The starting design was a 63-residue minibinder modelled against archaemetzincin from Haloarcula marismortui.

Target sequence: MHVDIVPVGEVSAQVKREASDGLRSVYDCEVSMHEPQSIPAGAYDGDRDQYRAEEFIDLARRVGSGGKNIAITPKDLFYRRRNYVFGLAYLGGSGSVISTYRLQTSSDGGFSNRSAGEIFSQRVRKEVVHEVGHTLGLEHCDNKRCVMNFSPTVRQVDVKEVSLCGSCQRNVL

Starting binder sequence: RLMAGLSKEEKIAMRQQAVALRDALGLDDVPIHRANGGGPELEDEDFEESYEALMAAVAEKAQ

This is the structural model for those sequences.
């Protein structure tokens, strides 16, 4: 399996590294990192101050090599009636996107662990693995520690493992 | 309505059948989306919209 990572907007070296390392670690796949792309024209919704997730998927599919394609963006995304998304994917398809906008940590004043950078890196890794899992045909998993568990907030993301549970592994690996 | 009264397992099966139909007919451009993060879980509604688009594409291909 080959995954094309398509940065859209200003994506840090840390985010790119976590995305590629996470995919290689979980799926034992080859990864290509593409040159950064501009924000898709018409993706912005002024009333929401957010961007349409689908437009980023379409861009990733055009830039990628036709295998599995994942856009990564720091822009705040929405999908249909949801107030936001961390990511969106084509089930059993070739396109996906994640947003790092809402994965960012608060300052070190909270009850979370002491390394905000480590938390953010793990959130990016988990979300990338999650969306590529959907492109492989994986549904949401009821196991709250599985990377494929539906995660409405970062609280649910933080309790998950990066890895697939045994059941999800059998469905794709 | 489409998903009303279905068990979780039946909903999963319906989504997987839709994926298989899309692939068998070469309709790779018709998205069947899955979302993560955000507000209320709208999985049934999200799929129903994708399913309508798929059925329209299937009907057009039959022409």
């Amino acid at each position: 399996m080959h995954v094309d990572i398509v940065p859209v907007g200003e994506v840090s070296a840390q985010v790119k590294r976590e995305a590629s390392d996470g995919l290689r670690s979980v799926y034992d796949c080859e990864v290509s990192m593409h040159e950064p792309q501009s924000i898709p024209a018409g993706a912005y919704d002024g009333d929401r101050d957010q961007y349409r997730a689908e437009e980023f998927i379409d861009l990733a599919r055009r830039v990628g090599s036709g295998g599995k394609n994942i856009a990564i963006t720091p822009k705040d995304l929405f999908y249909r009636r949801r107030n936001y998304v961390f990511g969106l994917a084509y089930l059993g398809g070739s396109g996906s996107v994640i947003s790092t906008y809402r994965l960012q940590t608060s300052s070190d004043g909270g009850f979370s662990n002491r390394s905000a950078g480590e938390i953010f890196s793990q959130r990016v890794r988990k979300e990338v693995v999650h969306e590529v899992g959907h492109t492989l045909g994986l549904e949401h998993c009821d196991n709250k520690r599985c990377v494929m568990n539906f995660s409405p907030t970062v609280r649910q993301v933080d309790v998950k493992e990066v890895s697939l549970c045994g059941s999800c592994q059998r469905n794709v690996l | 309505r489409l998903m009303a009264g279905l068990s979780k397992e039946e909903k999963i099966a319906m989504r997987q059948q839709a994926v298989a139909l899309r692939d068998a007919l070469g309709l790779d451009d018709v998205p069947i989306h899955r979302a993560n993060g955000g507000g209320p879980e709208l999985e049934d509604e999200d799929f129903e919209e994708s399913y309508e688009a798929l059925m329209a594409a299937v009907a057009e291909k039959a022409q």

The binder laid a short strand, His33 to Asn36, alongside the target strand that runs from Phe86 to Tyr90, pairing with it through backbone hydrogen bonds. Its first helix rested against target Leu91 and Glu139. Beyond the strand, a loop of three glycines led into a second helix, whose acidic side chains faced target Arg80, Arg81 and Arg82.

All structures and binding outcomes here were predicted by computer, not measured. Each variant was built on and compared with the best design so far, called the parent.

## Variant 1: H33W and E49V

H33W and E49V were evaluated together, and the predicted effect on binding was highly favorable. Binder His33 had touched target Tyr79, Leu88 and Tyr90. Tryptophan gave up a hydrogen bond to Tyr79 but kept those neighbours and also reached Glu54, Ile57 and Ala89. Binder Val49 only grazed target Arg80, whereas glutamate had formed salt bridges with Arg80 and Arg81.

Better coverage of a largely hydrophobic patch was a plausible source of the gain, though this variant could not separate the mutations. Both were carried forward.

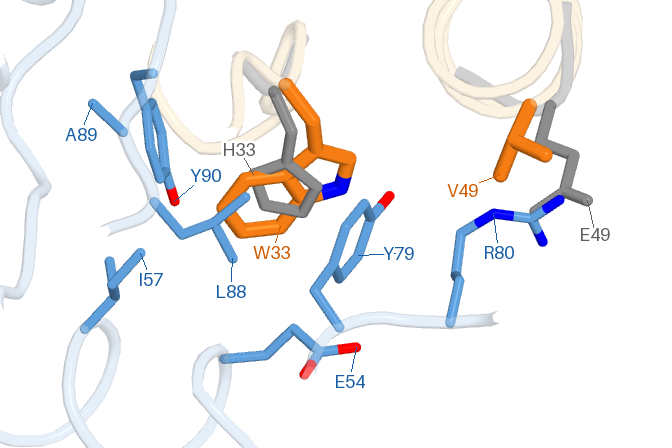
H33W and E49V are shown with old side chains in gray, new ones in orange, and target residues, including Ile57, Tyr79, Arg80 and Leu88, in blue. The close-ups each come from a single predicted structure, whose polar contacts are dashed; the text follows the consensus of the predictions, so the two can differ.

## Variant 2: D28W and P31R

Relative to the parent, D28W with P31R made the predicted interaction much weaker. Binder Pro31 had rested against target Tyr90, while Asp28 had only brushed Arg61 and Tyr90. The variant could not be placed reliably, leaving no new contacts to interpret. Losing proline's rigidity just before the strand may have mattered. The parent was kept.

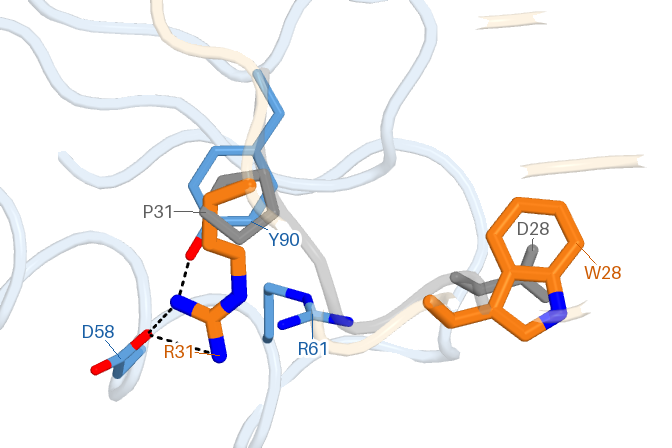
D28W and P31R are shown with target Asp58, Arg61 and Tyr90.

## Variant 3: W33F

Introducing W33F gave tighter predicted binding. Phenylalanine retained tryptophan's contacts with target Glu54, Ile57, Tyr79, Leu88 and Tyr90, losing only Ala89. Elsewhere, the binder's glycine loop gained backbone hydrogen bonds to target Arg82, and binder Pro40 replaced Glu41 against target Phe150. The smaller, wholly nonpolar ring apparently fitted the patch better, and this variant became the parent.

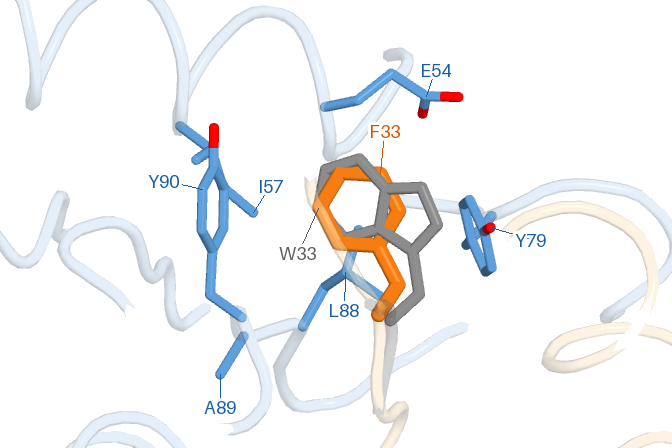
W33F is shown with target Glu54, Ile57, Tyr79, Leu88, Ala89 and Tyr90.

## Variant 4: G37V

G37V sharply weakened the computed affinity. Binder Gly37 had hydrogen-bonded through its backbone to target Arg82 and Ser151. Valine exchanged those bonds for packing against Arg82 and Phe150, and the neighbouring binder residues Ala35 and Asn36 each lost some of their earlier packing. A branched side chain probably disturbed a backbone shape that glycine adopts easily. The mutation was dropped.

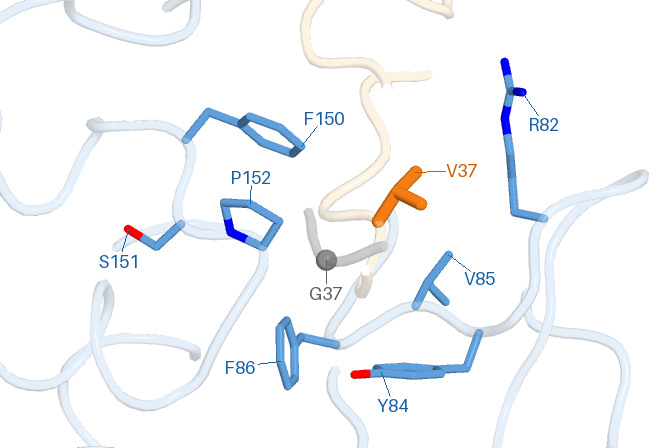
G37V is shown with target residues including Arg82, Phe150 and Ser151.

## Variant 5: F33H

With F33H, modelled binding got much worse. Histidine recovered its hydrogen bond to target Tyr79 but no longer reached Glu54 or Ile57. This single mutation restored the starting residue, so it isolated the value of position 33: broad nonpolar contact seemed to be worth more there than a polar bond. Phe33 stayed.

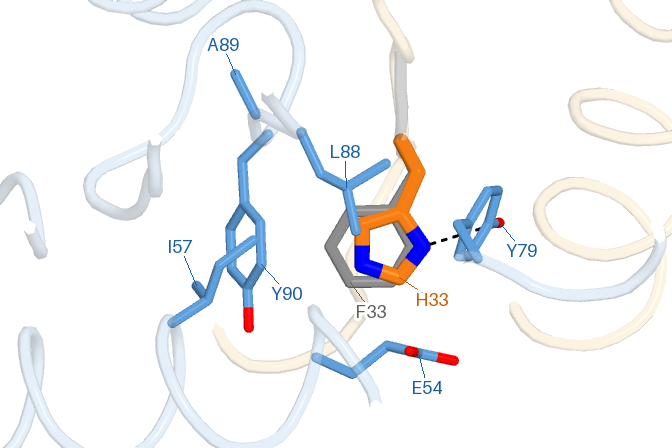
F33H is shown with target residues including Glu54, Ile57 and Tyr79.

## Variant 6: P31Y and D46A

P31Y and D46A were assessed as a pair, and the prediction was strongly unfavorable. Neither new residue held a lasting contact with the target. Binder position 31 lost its contact with target Tyr90, and position 46 lost its contact with target Tyr79 and its salt bridges to Arg80 and Arg82. Binder Phe33 also slipped away from target Glu54 and Ile57. Either mutation could have been responsible, and neither was kept.

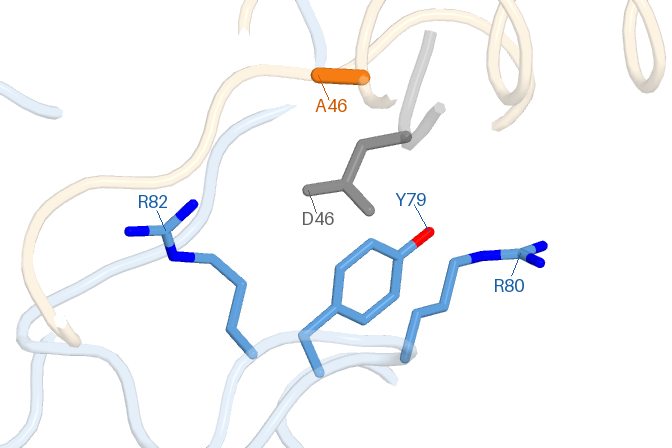
D46A is shown with target Tyr79, Arg80 and Arg82.

## Variant 7: Q16I

Compared with the parent, Q16I made the modelled interaction far weaker. Gln16, in the binder's first helix, had hydrogen-bonded to target Glu139 and the backbone of Gly137. Isoleucine's side chain cannot make such bonds, and it found no stable contact in their place. Binder Arg34 also lost its hydrogen bond to target His140, suggesting that the disturbance spread. The parent was retained.

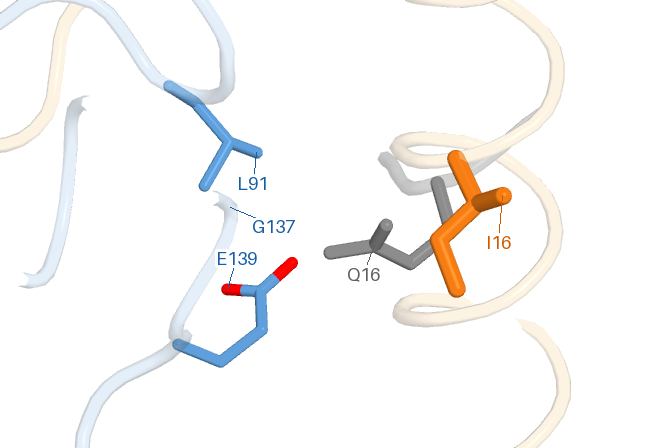
Q16I is shown with target Leu91, Gly137 and Glu139.

## Variant 8: V49Y

Introducing V49Y led to looser predicted binding. Tyrosine preserved valine's contact with target Arg80 and added a hydrogen bond to Arg81, so the local contacts did not explain the result. Other contacts shifted, including the loss of the salt bridge between binder Asp29 and target Arg61. An added bond has to be weighed against changes across the whole interface. Val49 remained.

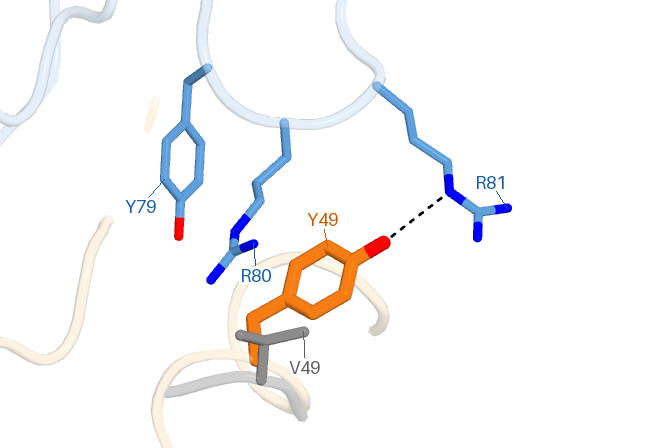
V49Y is shown with target Tyr79, Arg80 and Arg81.

## Variant 9: V19E

V19E greatly reduced the expected affinity. Binder Val19 had made a hydrophobic contact with target Leu91, and with glutamate there, no dependable binding arrangement emerged. A likely reason was the cost of pressing a charged group against a nonpolar side chain, away from water. The mutation was discarded.

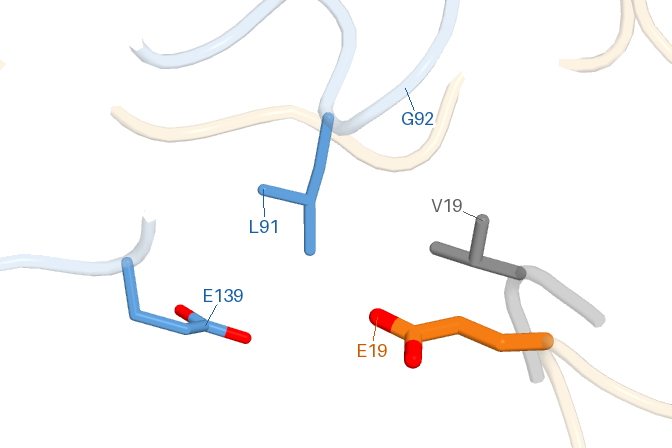
V19E is shown with target Leu91, Gly92 and Glu139.

## Variant 10: Q16R and N36H

As for Q16R with N36H, predicted binding stayed about where it was. Binder Arg16 lost glutamine's hydrogen bonds and settled on no target partner. Binder His36 preserved the backbone pairing with target Phe86 and Gly87 and the hydrogen bond to Glu127, while adding a bond to Lys160 and packing against Phe86, Phe150 and Ser151.

Gains at position 36 may have offset a loss at 16, or arginine may simply have been better tolerated than isoleucine. The parent was unchanged.

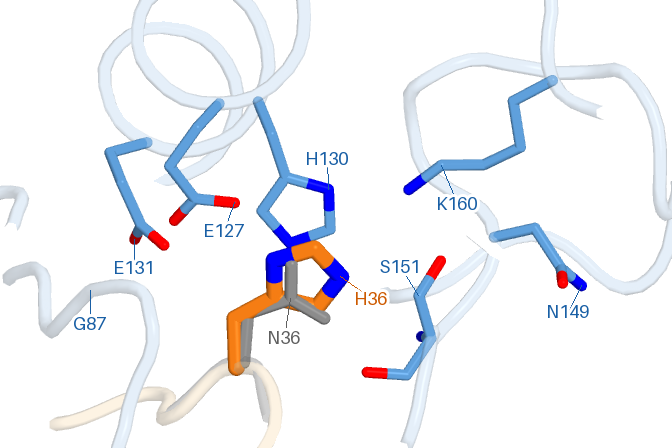
N36H is shown with target residues including Glu127, His130, Ser151 and Lys160.

## Variant 11: G37W

When G37W was evaluated, the computed effect on binding was very unfavorable. Tryptophan lay against target Arg82, Val85 and Phe150, but glycine's backbone hydrogen bonds disappeared. So did the bonds from binder Asn36 to target Ser151 and from binder Gly38 to target Pro152. As with valine, new packing seemed a poor trade for the loop's backbone bonds. Gly37 was kept.

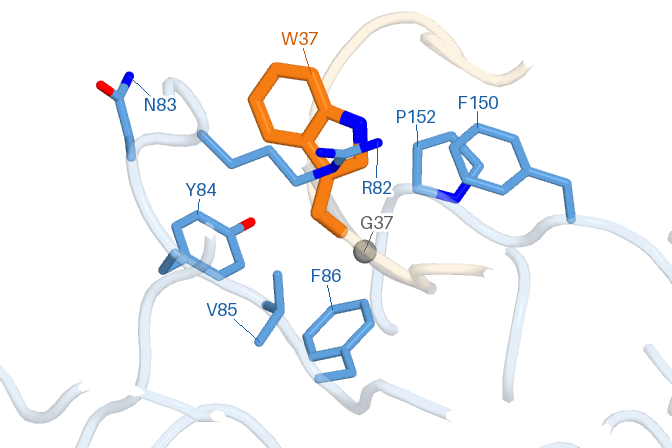
G37W is shown with target residues including Arg82, Val85, Phe150 and Pro152.

## Variant 12: G38S and G39N

Relative to the parent, G38S and G39N made the predicted interaction slightly stronger. Binder Gly38 had bonded to the backbone of target Pro152. Ser38 instead lay against target Tyr84 and hydrogen-bonded to Arg82 and the backbones of Asn83 and Tyr84. Binder Asn39 kept its backbone bond to target Arg82, leaned on that residue and bonded to the backbone of Asn83.

Small polar side chains appeared to suit the backbone groups of this target loop, although binder Gly37 lost its bond to Arg82. Both mutations entered the new parent.

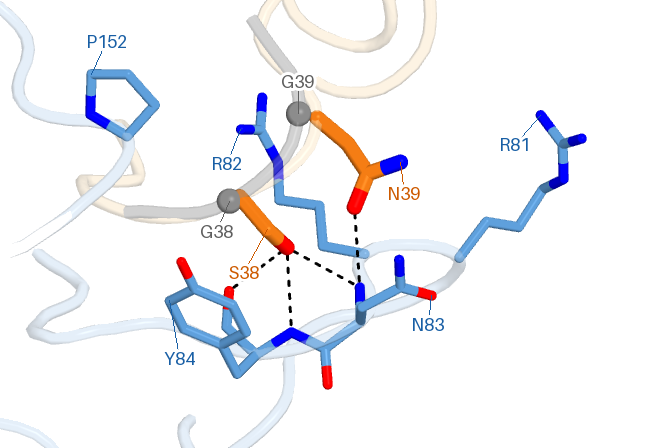
G38S and G39N are shown with target Arg81, Arg82, Asn83, Tyr84 and Pro152.

## Variant 13: N36Q and E45Q

Introducing N36Q and E45Q left modelled binding roughly steady. Binder Gln36 kept asparagine's contacts and added a hydrogen bond to target His130. Binder Gln45 replaced glutamate's salt bridges to target Arg80 and Arg81 with hydrogen bonds. Both sites seemed to accept a similar polar residue, though opposing effects could have cancelled. Neither mutation was adopted.

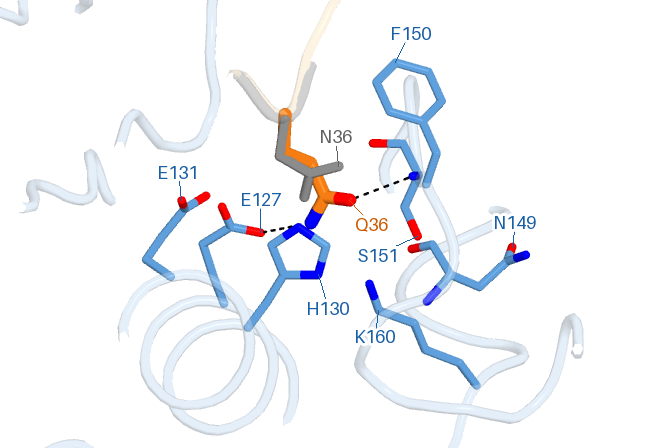
N36Q is shown with target residues including Glu127, His130 and Ser151.

## Variant 14: F33H and S38G

F33H with S38G weakened the predicted affinity. Binder His33 again bonded to target Tyr79 while losing Glu54 and Ile57, and binder Gly38 left target Arg82, Asn83 and Tyr84 for Pro152. The direction agreed with the earlier result for F33H alone, but the share due to S38G could not be determined. The parent stood.

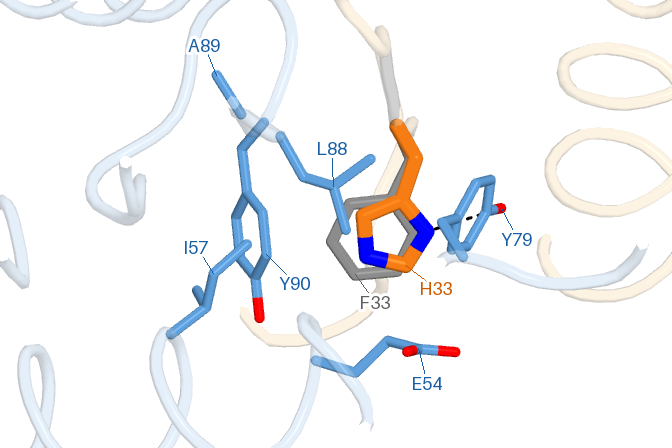
F33H is shown with target residues including Ile57, Tyr79, Leu88 and Tyr90.

## Variant 15: D28E and V49E

With D28E and V49E, computed binding remained about the same. Binder Glu28, like the aspartate before it, hardly reached the target, while Glu49 regained a salt bridge with target Arg80. That the starting glutamate could return at no evident cost suggested that position 33 had supplied most of the first variant's gain. The pair was not carried forward.

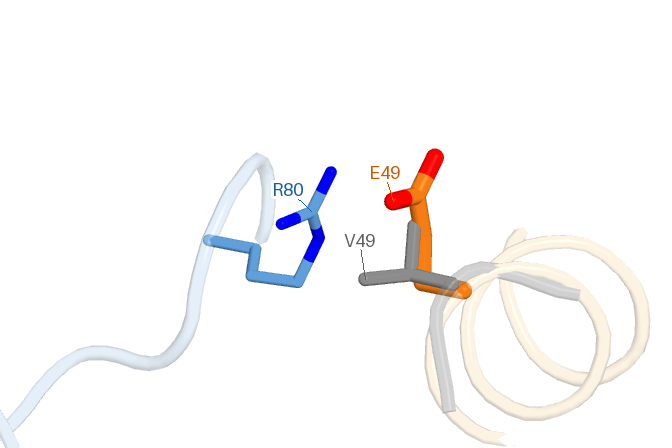
V49E is shown with target Arg80.

## Variant 16: I32V and D46Q

I32V and D46Q were evaluated together, and the predicted effect was essentially neutral. Binder Val32 preserved both the backbone bond and the packing with target Leu91. Binder Gln46 lost the salt bridges to target Arg80 and Arg82 but still lay against Tyr79, and now against Arg80 too. A negative charge at position 46 therefore seemed dispensable in this setting. The parent was kept.

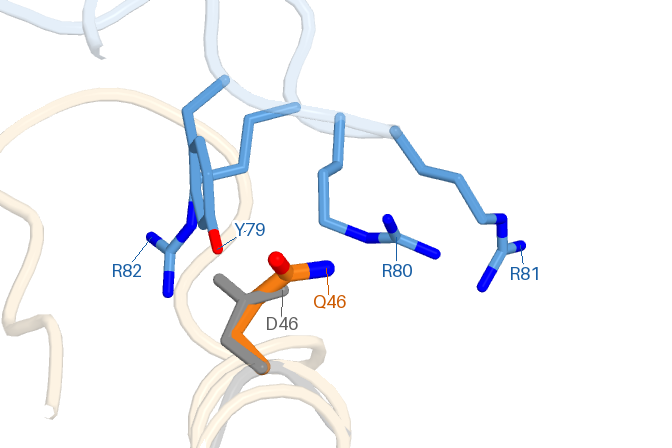
D46Q is shown with target Tyr79, Arg80, Arg81 and Arg82.

## The final design

The best design was variant 12, which differed from the start by H33F, G38S, G39N and E49V. It was predicted to bind far better than the starting design, and its interface was modelled with confidence.

Final binder sequence: RLMAGLSKEEKIAMRQQAVALRDALGLDDVPIFRANGSNPELEDEDFEVSYEALMAAVAEKAQ

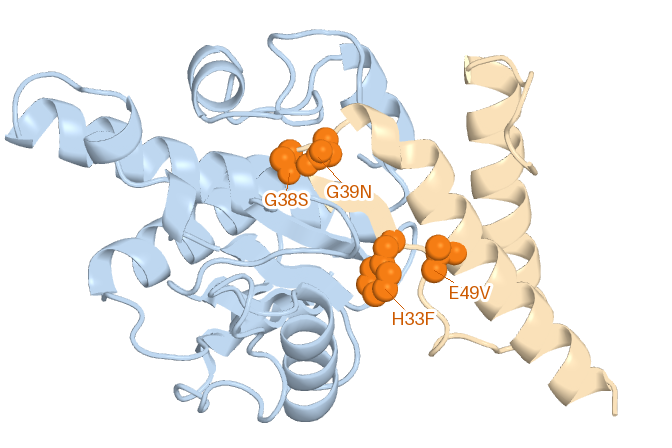
The final complex is shown with the target in pale blue, the binder in pale orange, and the side chains that differ from the start as orange spheres.

## What this target wants from a binder

The predictions favored a binder strand paired with the target's strand and carrying a hydrophobic aromatic ring at position 33, against target Ile57, Tyr79, Leu88 and Tyr90. Phenylalanine did better there than tryptophan and far better than histidine. Binder Arg34, never varied, linked the strand to target Glu139 and His140. At binder position 36, asparagine, histidine and glutamine all bonded to target Glu127, although the last two were tested only alongside other mutations.

In the binder's following loop, the predictions favored glycine at 37 and, slightly, the polar pair Ser38 and Asn39. In its first helix, they favored nonpolar Val19 against target Leu91 and hydrogen-bonding Gln16 near target Gly137 and Glu139. Binder positions 45, 46 and 49 faced the target's arginines, yet paired mutations suggested that no single one had to be acidic.

The binder changes to avoid, on these predictions, were branched or bulky residues at 37, glutamate at 19, isoleucine at 16 and, less severely, tyrosine at 49. Keeping Pro31 also looked prudent, since both variants that replaced it fared far worse, though each carried a second mutation.